The target was a RidA family protein from an unclassified Streptomyces.

Target sequence: MSDRITRINPRGLHETPGYHHITVVEAGRTAYLAGQCPLDEAGTVVGRGDHAAQAARVAANSLIALAAVGARPEDVVRSVIYVVSERTPVLSAVWKAFNASPLGPAFSTASTLLGVAQLGFTGQLVELDLTVALPA

Starting nanobody, numbered sequentially along the chain: QVQLQESGGGLVQAGGSLRLSCVASGRTISDDFTVWFRQAPGKERKFVAAIYLDILHYAESVKGRFTISRDNAKNTVHLQMNSLKPEDTAVYYCHSLPSGEPAHYWGKGTQVTVSS

Folding the sequences together gives this model.
């Protein structure tokens, strides 16, 4: 684990389902990933109508992006998960799918999970925004 | 304990083919994010190809020439390398990232040398 990153759950805040309330990052290089979408290499949305399939594709695309900059999932210091749904069980299922994937350590950081009305690509149900503290 | 072992490297003439294998022991890697990286002397380690479930991804420099695949019965990930170029000369590493854990597993690498 990088000594640049400290994760804190202070007393007096609720117990979390895996994320930390606070992530502190020392000075260094930071990578801001574009929102990762469930697109194949041709730019086509895959897994239409299927949140789980889209979460799996977003996780794969995110892992590829991390590898491209020499980063690991545990180097993620902020994650925001966008889910097209008004139903909290759907949001919870996407959270669980991400945590069960090889991207899982990226969600121990400061994390936000949102239900949204729409995302930018037709048929898109899931998007993931990651901020990364690059290793020295 | 978990080990990844690469094999299949060697010396080949430009235009030739090699098939790399990464055999895992100590755990099943079928649900891992598995990546082939390569590192030329004095250069940074570079992404080559990745497989996760049925999702495949390739570096632009190898598209159409390399194919990544997985044999779950043998707990093995392969990299088929066709139309090899001298620029493909490097040590090739297998990397496996398990689900839900910060553990990382690396092989020791296998040398690929492509002569002109």
């Amino acid at each position: 684990m990088s000594d640049r990153i400290t994760r804190i759950n202070p007393r007096g805040l609720h117990e979390t389902p895996g994320y930390h309330h606070i992530t502190v990052v020392e000075a260094g290089r930071t990578a801001y990933l574009a929102g990762q979408c469930p697109l194949d290499e041709a730019g086509t949305v895959v897994g239409r109508g299927d949140h789980a399939a889209q979460a799996a594709r977003v996780a794969a695309n995110s892992l590829i992006a991390l590898a491209a900059v020499g980063a690991r999932p545990e180097d993620v210091v902020r994650s925001v998960i966008y889910v097209v749904s008004e139903r909290t069980p759907v949001l919870s299922a996407v959270w669980k799918a991400f945590n069960a994937s090889p991207l899982g350590p990226a969600f121990s950081t400061a994390s936000t999970l949102l239900g949204v009305a729409q995302l930018g690509f037709t048929g898109q149900l899931v998007e993931l925004d990651l901020t990364v503290a690059l290793p020295a | 304990q978990v080990q990844l072992q690469e094999s299949g490297g060697g010396l080949v003439q430009a235009g030739g083919s090699l098939r790399l294998s990464c055999v895992a022991s100590g755990r099943t890697i079928s649900d891992d994010f598995t990546v082939w990286f390569r590192q030329a002397p004095g250069k940074e380690r570079k992404f080559v190809a990745a497989i996760y479930l049925d999702i495949l991804h390739y570096a632009e420099s190898v598209k159409g020439r390399f194919t990544i695949s997985r044999d779950n019965a043998k707990n093995t990930v392969h990299l088929q390398m066709n139309s090899l170029k001298p620029e493909d000369t490097a040590v090739y590493y297998c990397h496996s990232l398990p689900s839900g854990e910060p553990a990382h597993y690396w092989g020791k690498g296998t040398q690929v040398t492509v002569s002109s």

All structures and effects described here were predicted by computation, not measured.

## Variant 1

P98V replaced a binder CDR3 proline that only grazed target Pro102. The predicted effect was neutral, and the starting design remained the incumbent. Valine was equally peripheral, and contacts elsewhere were reshuffled without net benefit.

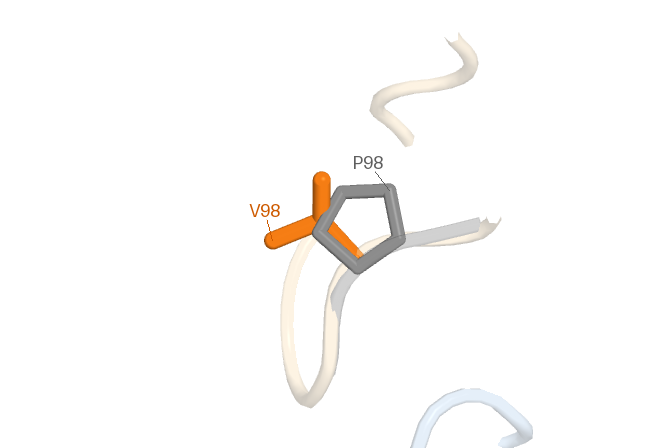
P98V, with no target residue near enough to draw; close-ups show old side chains in gray, new ones in orange and target residues in blue. The close-ups each come from a single predicted structure, whose polar contacts are dashed; the discussion ignores those that don't recur across predictions.

## Variant 2

L97Q replaced a CDR3 leucine that lay against target Pro73 and Pro102. The variant ranked higher and became the incumbent. Glutamine retained the Pro73 contact and hydrogen-bonded to the backbone of target Pro102, suggesting that its amide supplied a polar partner that leucine could not.

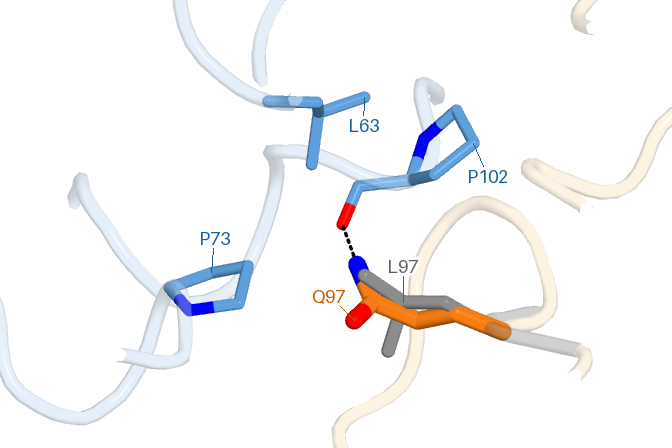
L97Q with target Leu63, Pro73 and Pro102.

## Variant 3

S99N altered a CDR3 serine resting on target Ser101 and Pro102. It was predicted to be neutral and was not retained. Asparagine, also small and polar, touched the same residues, although binder Lys63 lost its salt bridge to target Glu41.

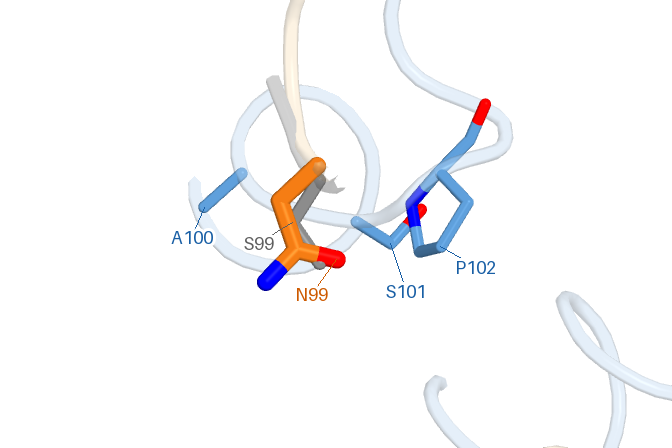
S99N with target Ala100, Ser101 and Pro102.

## Variant 4

F33V/I55L/L56S spanned CDR1 and CDR2. Binder Phe33 had contacted target Leu63, Ile64 and Pro102, Ile55 had contacted target Arg57 and Ala60, and Leu56 had no consistent partner. The combination was predicted to be strongly deleterious. No reliable binding mode emerged, and this variant alone could not show which replacement was responsible.

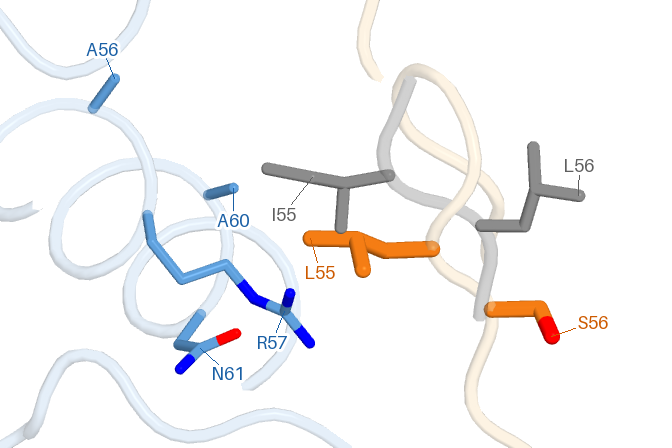
The I55L/L56S replacements with target Ala56, Arg57, Ala60 and Asn61.

## Variant 5

Q97W replaced the binder glutamine that touched target Pro73 and bonded to the target Pro102 backbone. The variant ranked far lower. Tryptophan reached target Leu63, Leu66, Ala67, Arg72 and Pro73 but lost the hydrogen bond. The broader packing apparently did not offset that loss or the difficulty of accommodating a bulky ring.

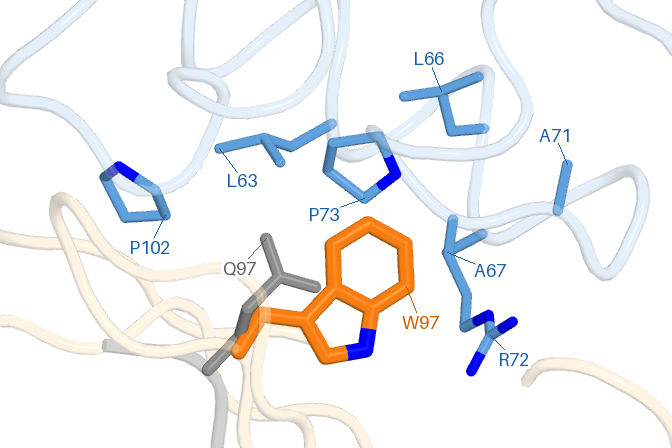
Q97W with nearby target residues, including Leu63, Leu66, Ala67, Arg72 and Pro73.

## Variant 6

Q97F put a smaller aromatic residue in place of the same hydrogen-bonding glutamine. This was a much poorer predicted binder, and the complex could not be modelled with confidence. As with tryptophan, a rigid ring seemed ill suited to a site served by a slender, polar side chain.

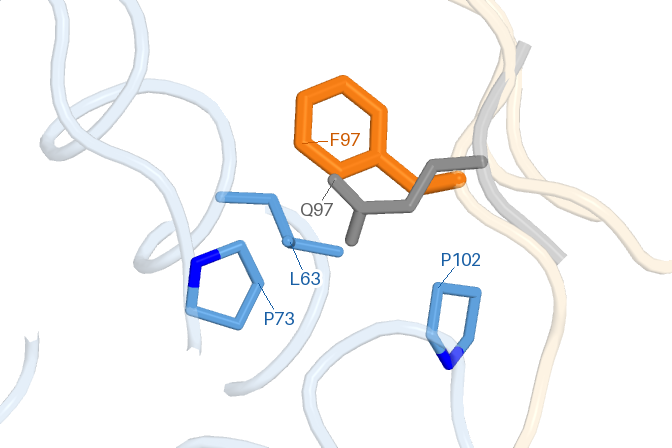
Q97F with target Leu63, Pro73 and Pro102.

## Variant 7

F33V, now alone, shortened the CDR1 side chain covering target Leu63, Ile64 and Pro102. The predicted effect was strongly negative, with no dependable placement on the target. Valine was probably too small to cover this hydrophobic patch, and this replacement could by itself account for variant 4.

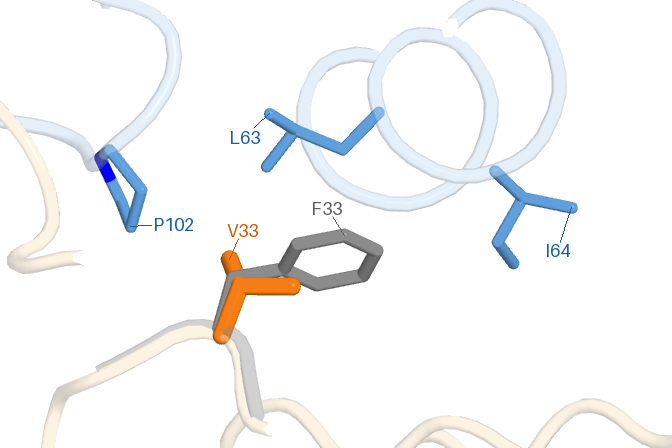
F33V, superimposed on the earlier design's pose, with target Leu63, Ile64 and Pro102.

## Variant 8

F33W enlarged the binder ring over the same patch. The ranking was essentially unchanged, so phenylalanine stayed. Tryptophan preserved the contacts with target Leu63, Ile64 and Pro102, suggesting that either aromatic residue provided enough cover.

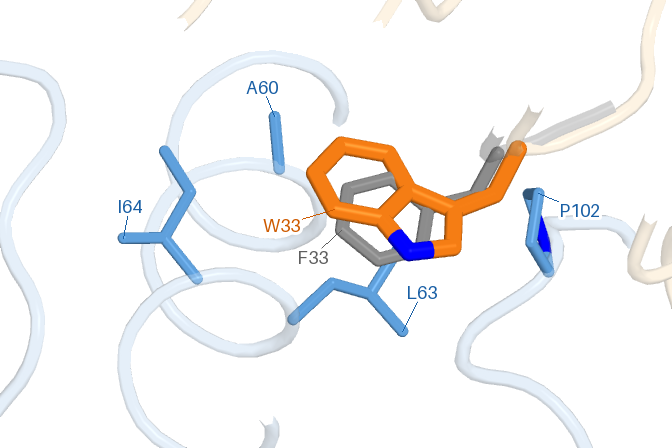
F33W with target Ala60, Leu63, Ile64 and Pro102.

## Variant 9

E101F replaced a CDR3 glutamate that barely reached target Pro105. The replacement was predicted to be neutral and was set aside. Phenylalanine made equally slight contact, so neither charge nor hydrophobicity appeared to matter much at this edge of the interface.

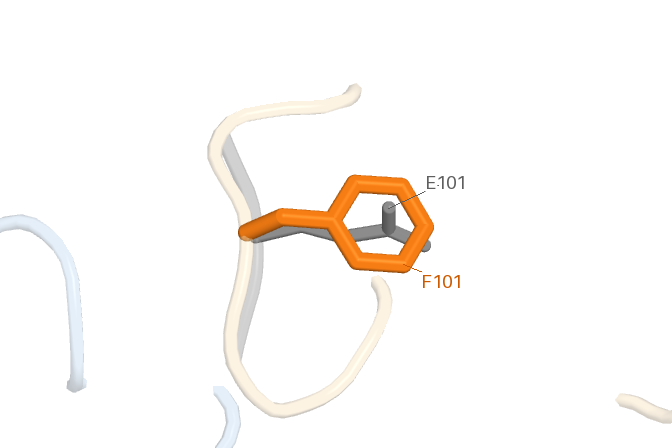
E101F, with no target residue near enough to draw.

## Variant 10

F33V/H57L/Q97M altered the binder's Phe33 on the hydrophobic patch, its backbone-bonding Gln97, and CDR2 His57, which hydrogen-bonded to target Glu41 and lay against target Ile64. The variant ranked far below the incumbent and yielded no trustworthy pose. Because F33V had done the same alone, the effects of the other replacements remained unknown.

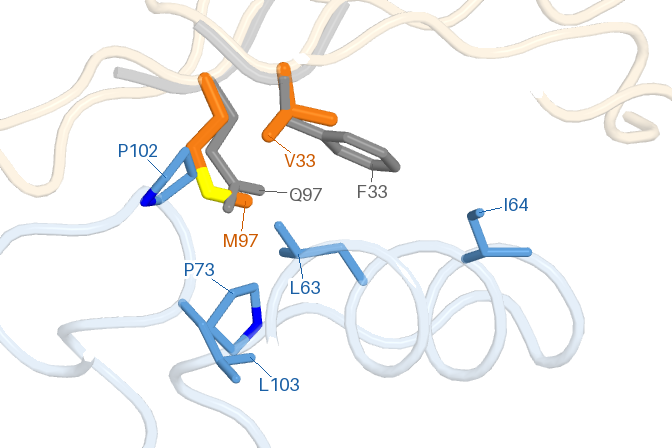
The F33V/Q97M replacements, superimposed on the earlier design's pose, with target Leu63, Ile64, Pro73, Pro102 and Leu103.

## Variant 11

Y52W/I55M/S99N changed CDR2 and CDR3 together. Binder Tyr52 had touched target Ala60 and Pro102, Ile55 target Arg57 and Ala60, and Ser99 target Ser101 and Pro102. The combination was predicted to be beneficial and became the incumbent.

These contacts persisted, while Trp52 added target Ala56, Ala59 and Ser101, Met55 added target Ala56, and Asn99 added target Ala100. Binder framework Phe47 also met target Ile64. Larger side chains plausibly covered the alanine-rich helix face more completely, although no single replacement could be credited.

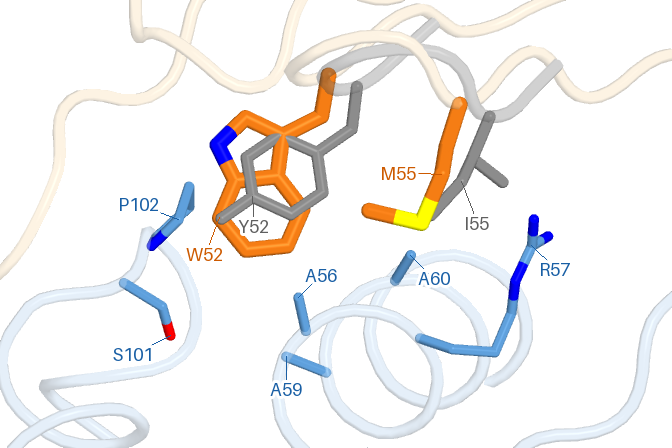
The Y52W/I55M replacements with target Ala56, Arg57, Ala59, Ala60, Ser101 and Pro102.

## Variant 12

P98I revisited the binder proline that skimmed target Pro102. The predicted effect was strongly negative. Isoleucine remained peripheral, binder Gln97 gained packing against target Pro102, and binder Asn99 lost target Ala100. These small shifts did not explain the decline, particularly as valine had been tolerated in the starting design.

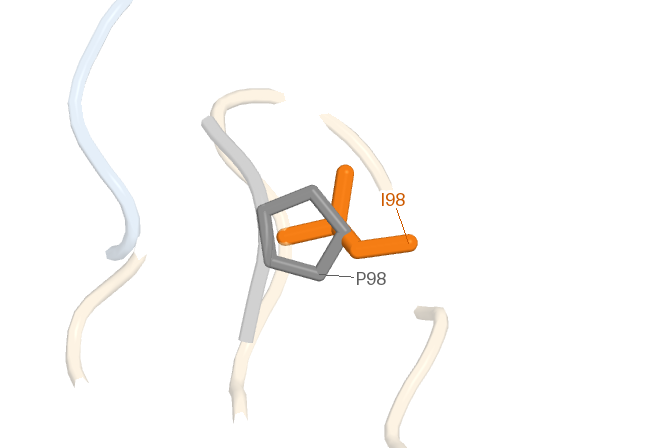
P98I, with no target residue near enough to draw.

## Variant 13

P102Y replaced the binder's own Pro102, a CDR3 residue lying against target Glu74 and Pro105. The variant was a poorer predicted binder. Tyrosine kept both contacts, reached target Met1 and hydrogen-bonded to target Ser108, while binder Asn99 lost target Ala100. Proline's restraint on the loop may have been worth more than the added contacts.

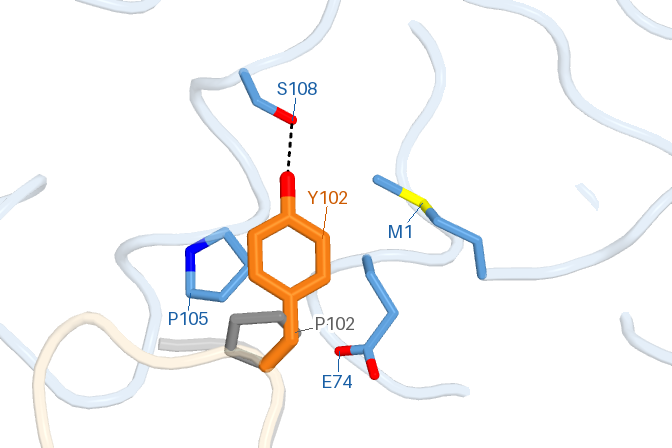
Binder P102Y with target Met1, Glu74, Pro105 and Ser108.

## Variant 14

H57F/Q97E/N99S altered binder His57, then resting on target Ile64; Gln97, bonded to the target Pro102 backbone; and Asn99, touching target Ala100, Ser101 and Pro102. The set was predicted to be strongly deleterious.

Phe57 added target Arg57 and Ala60, Ser99 lost target Ala100, and Glu97 barely met target Pro73 and Pro102. A charged glutamate cannot donate a hydrogen bond to a backbone carbonyl, which offered one possible explanation, but the replacements were not separated.

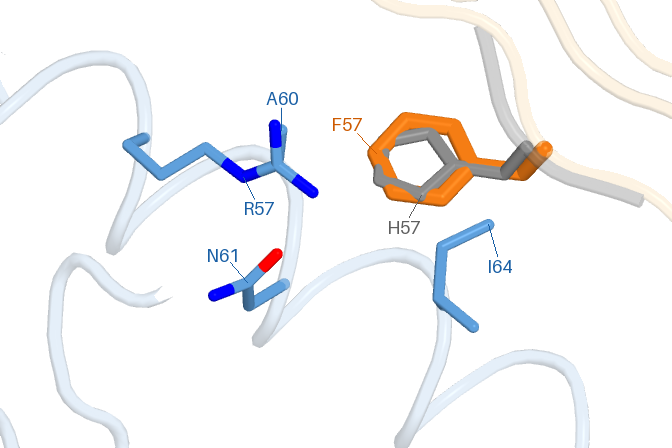
The H57F replacement with target Arg57, Ala60, Asn61 and Ile64.

## Variant 15

M55S shortened the CDR2 methionine spanning target Ala56, Arg57 and Ala60. The variant ranked lower. Serine lost Ala56 and only brushed the others, suggesting that a longer nonpolar side chain was needed to reach this helix.

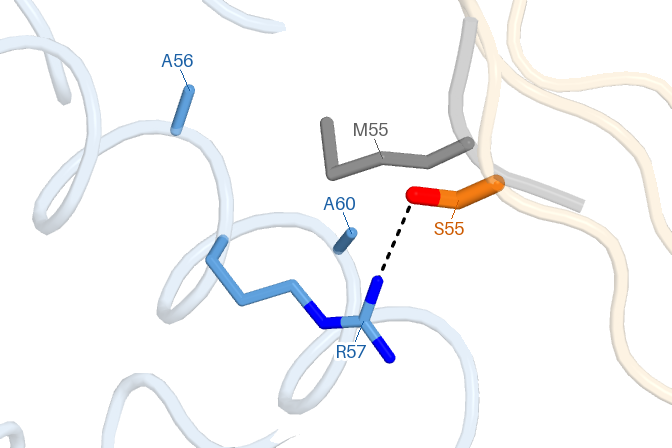
M55S with target Ala56, Arg57 and Ala60.

## Variant 16

L53G removed a CDR2 side chain in marginal contact with target Ala56. The predicted effect was negative. Glycine made no persistent contact, but so small a loss explained little; its flexibility may have loosened the loop carrying binder Trp52 and Met55.

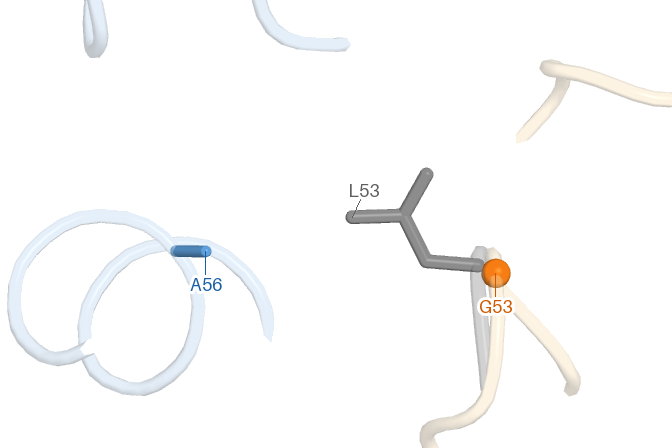
L53G with target Ala56.

## Variant 17

H104V replaced a CDR3 histidine that packed against target Arg72 and Glu74 and hydrogen-bonded to the latter. The result was a much poorer predicted binder. Valine merely grazed Arg72, and binder Gln97 also lost its backbone hydrogen bond. Histidine therefore seemed both to engage this charged patch and to help position CDR3.

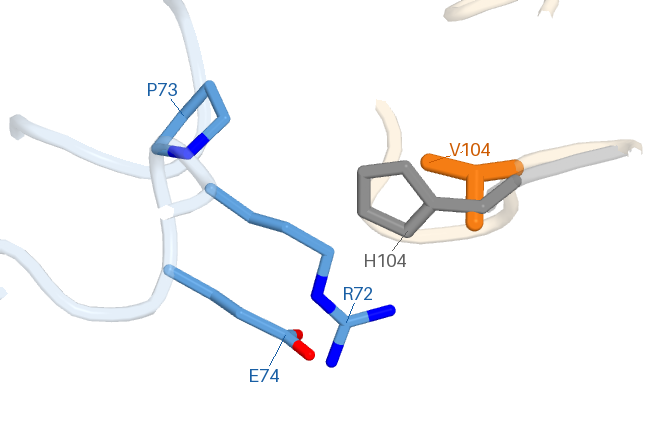
H104V with target Arg72, Pro73 and Glu74.

## Variant 18

H57G removed the CDR2 histidine side chain lying against target Ile64. It was predicted to be strongly beneficial, and the variant became the incumbent. Glycine scarcely touched Ile64, but binder framework Phe47 now packed against target Ala67 and Ala68. Binder Asn99 lost target Ala100, and binder Pro102 lost target Glu74. Removing the ring may have let the framework settle more favorably against the helix.

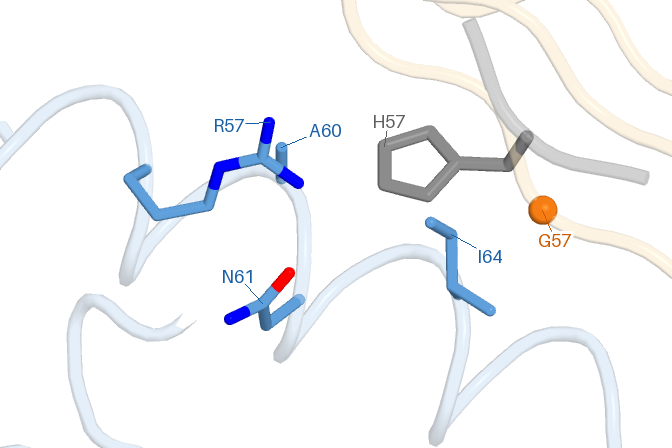
H57G with target Arg57, Ala60, Asn61 and Ile64.

## Final design and target preferences

Variant 18 was the best design overall, carrying Y52W/I55M/H57G/L97Q/S99N. It ranked far above the starting design, and its interface was predicted with confidence.

Final sequence: QVQLQESGGGLVQAGGSLRLSCVASGRTISDDFTVWFRQAPGKERKFVAAIWLDMLGYAESVKGRFTISRDNAKNTVHLQMNSLKPEDTAVYYCHSQPNGEPAHYWGKGTQVTVSS

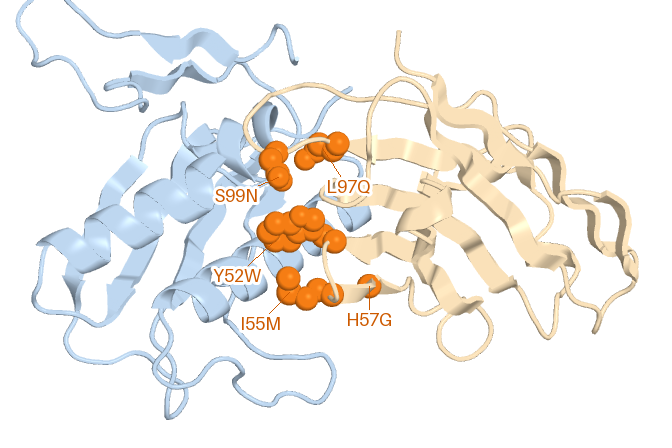
The final complex, with the target in pale blue, the binder in pale orange and side chains differing from the start as orange spheres.

The predictions favored broad nonpolar cover of the target helical surface from Ala56 to Ala68. This came from an aromatic residue at binder position 33 over target Leu63 and Ile64, Trp52 and Met55 over the alanine-rich stretch, and Phe47 against target Ala67 and Ala68. Glycine was preferred to histidine at binder position 57.

Around that surface, the predictions favored specific polar partners: binder Gln97 for the target Pro102 backbone and His104 for target Glu74. The final model also paired the backbones of binder Gly100 and target Ser101, and binder Lys63 with target Glu41. Binder position 99 accepted serine or asparagine, and position 101 glutamate or phenylalanine.

The predictions argued against small side chains at binder positions 33, 53 and 55, aromatic rings at 97, valine at 104, and exchanging the prolines at 98 and 102 for isoleucine and tyrosine, respectively. Additional contacts alone did not reliably improve predicted binding.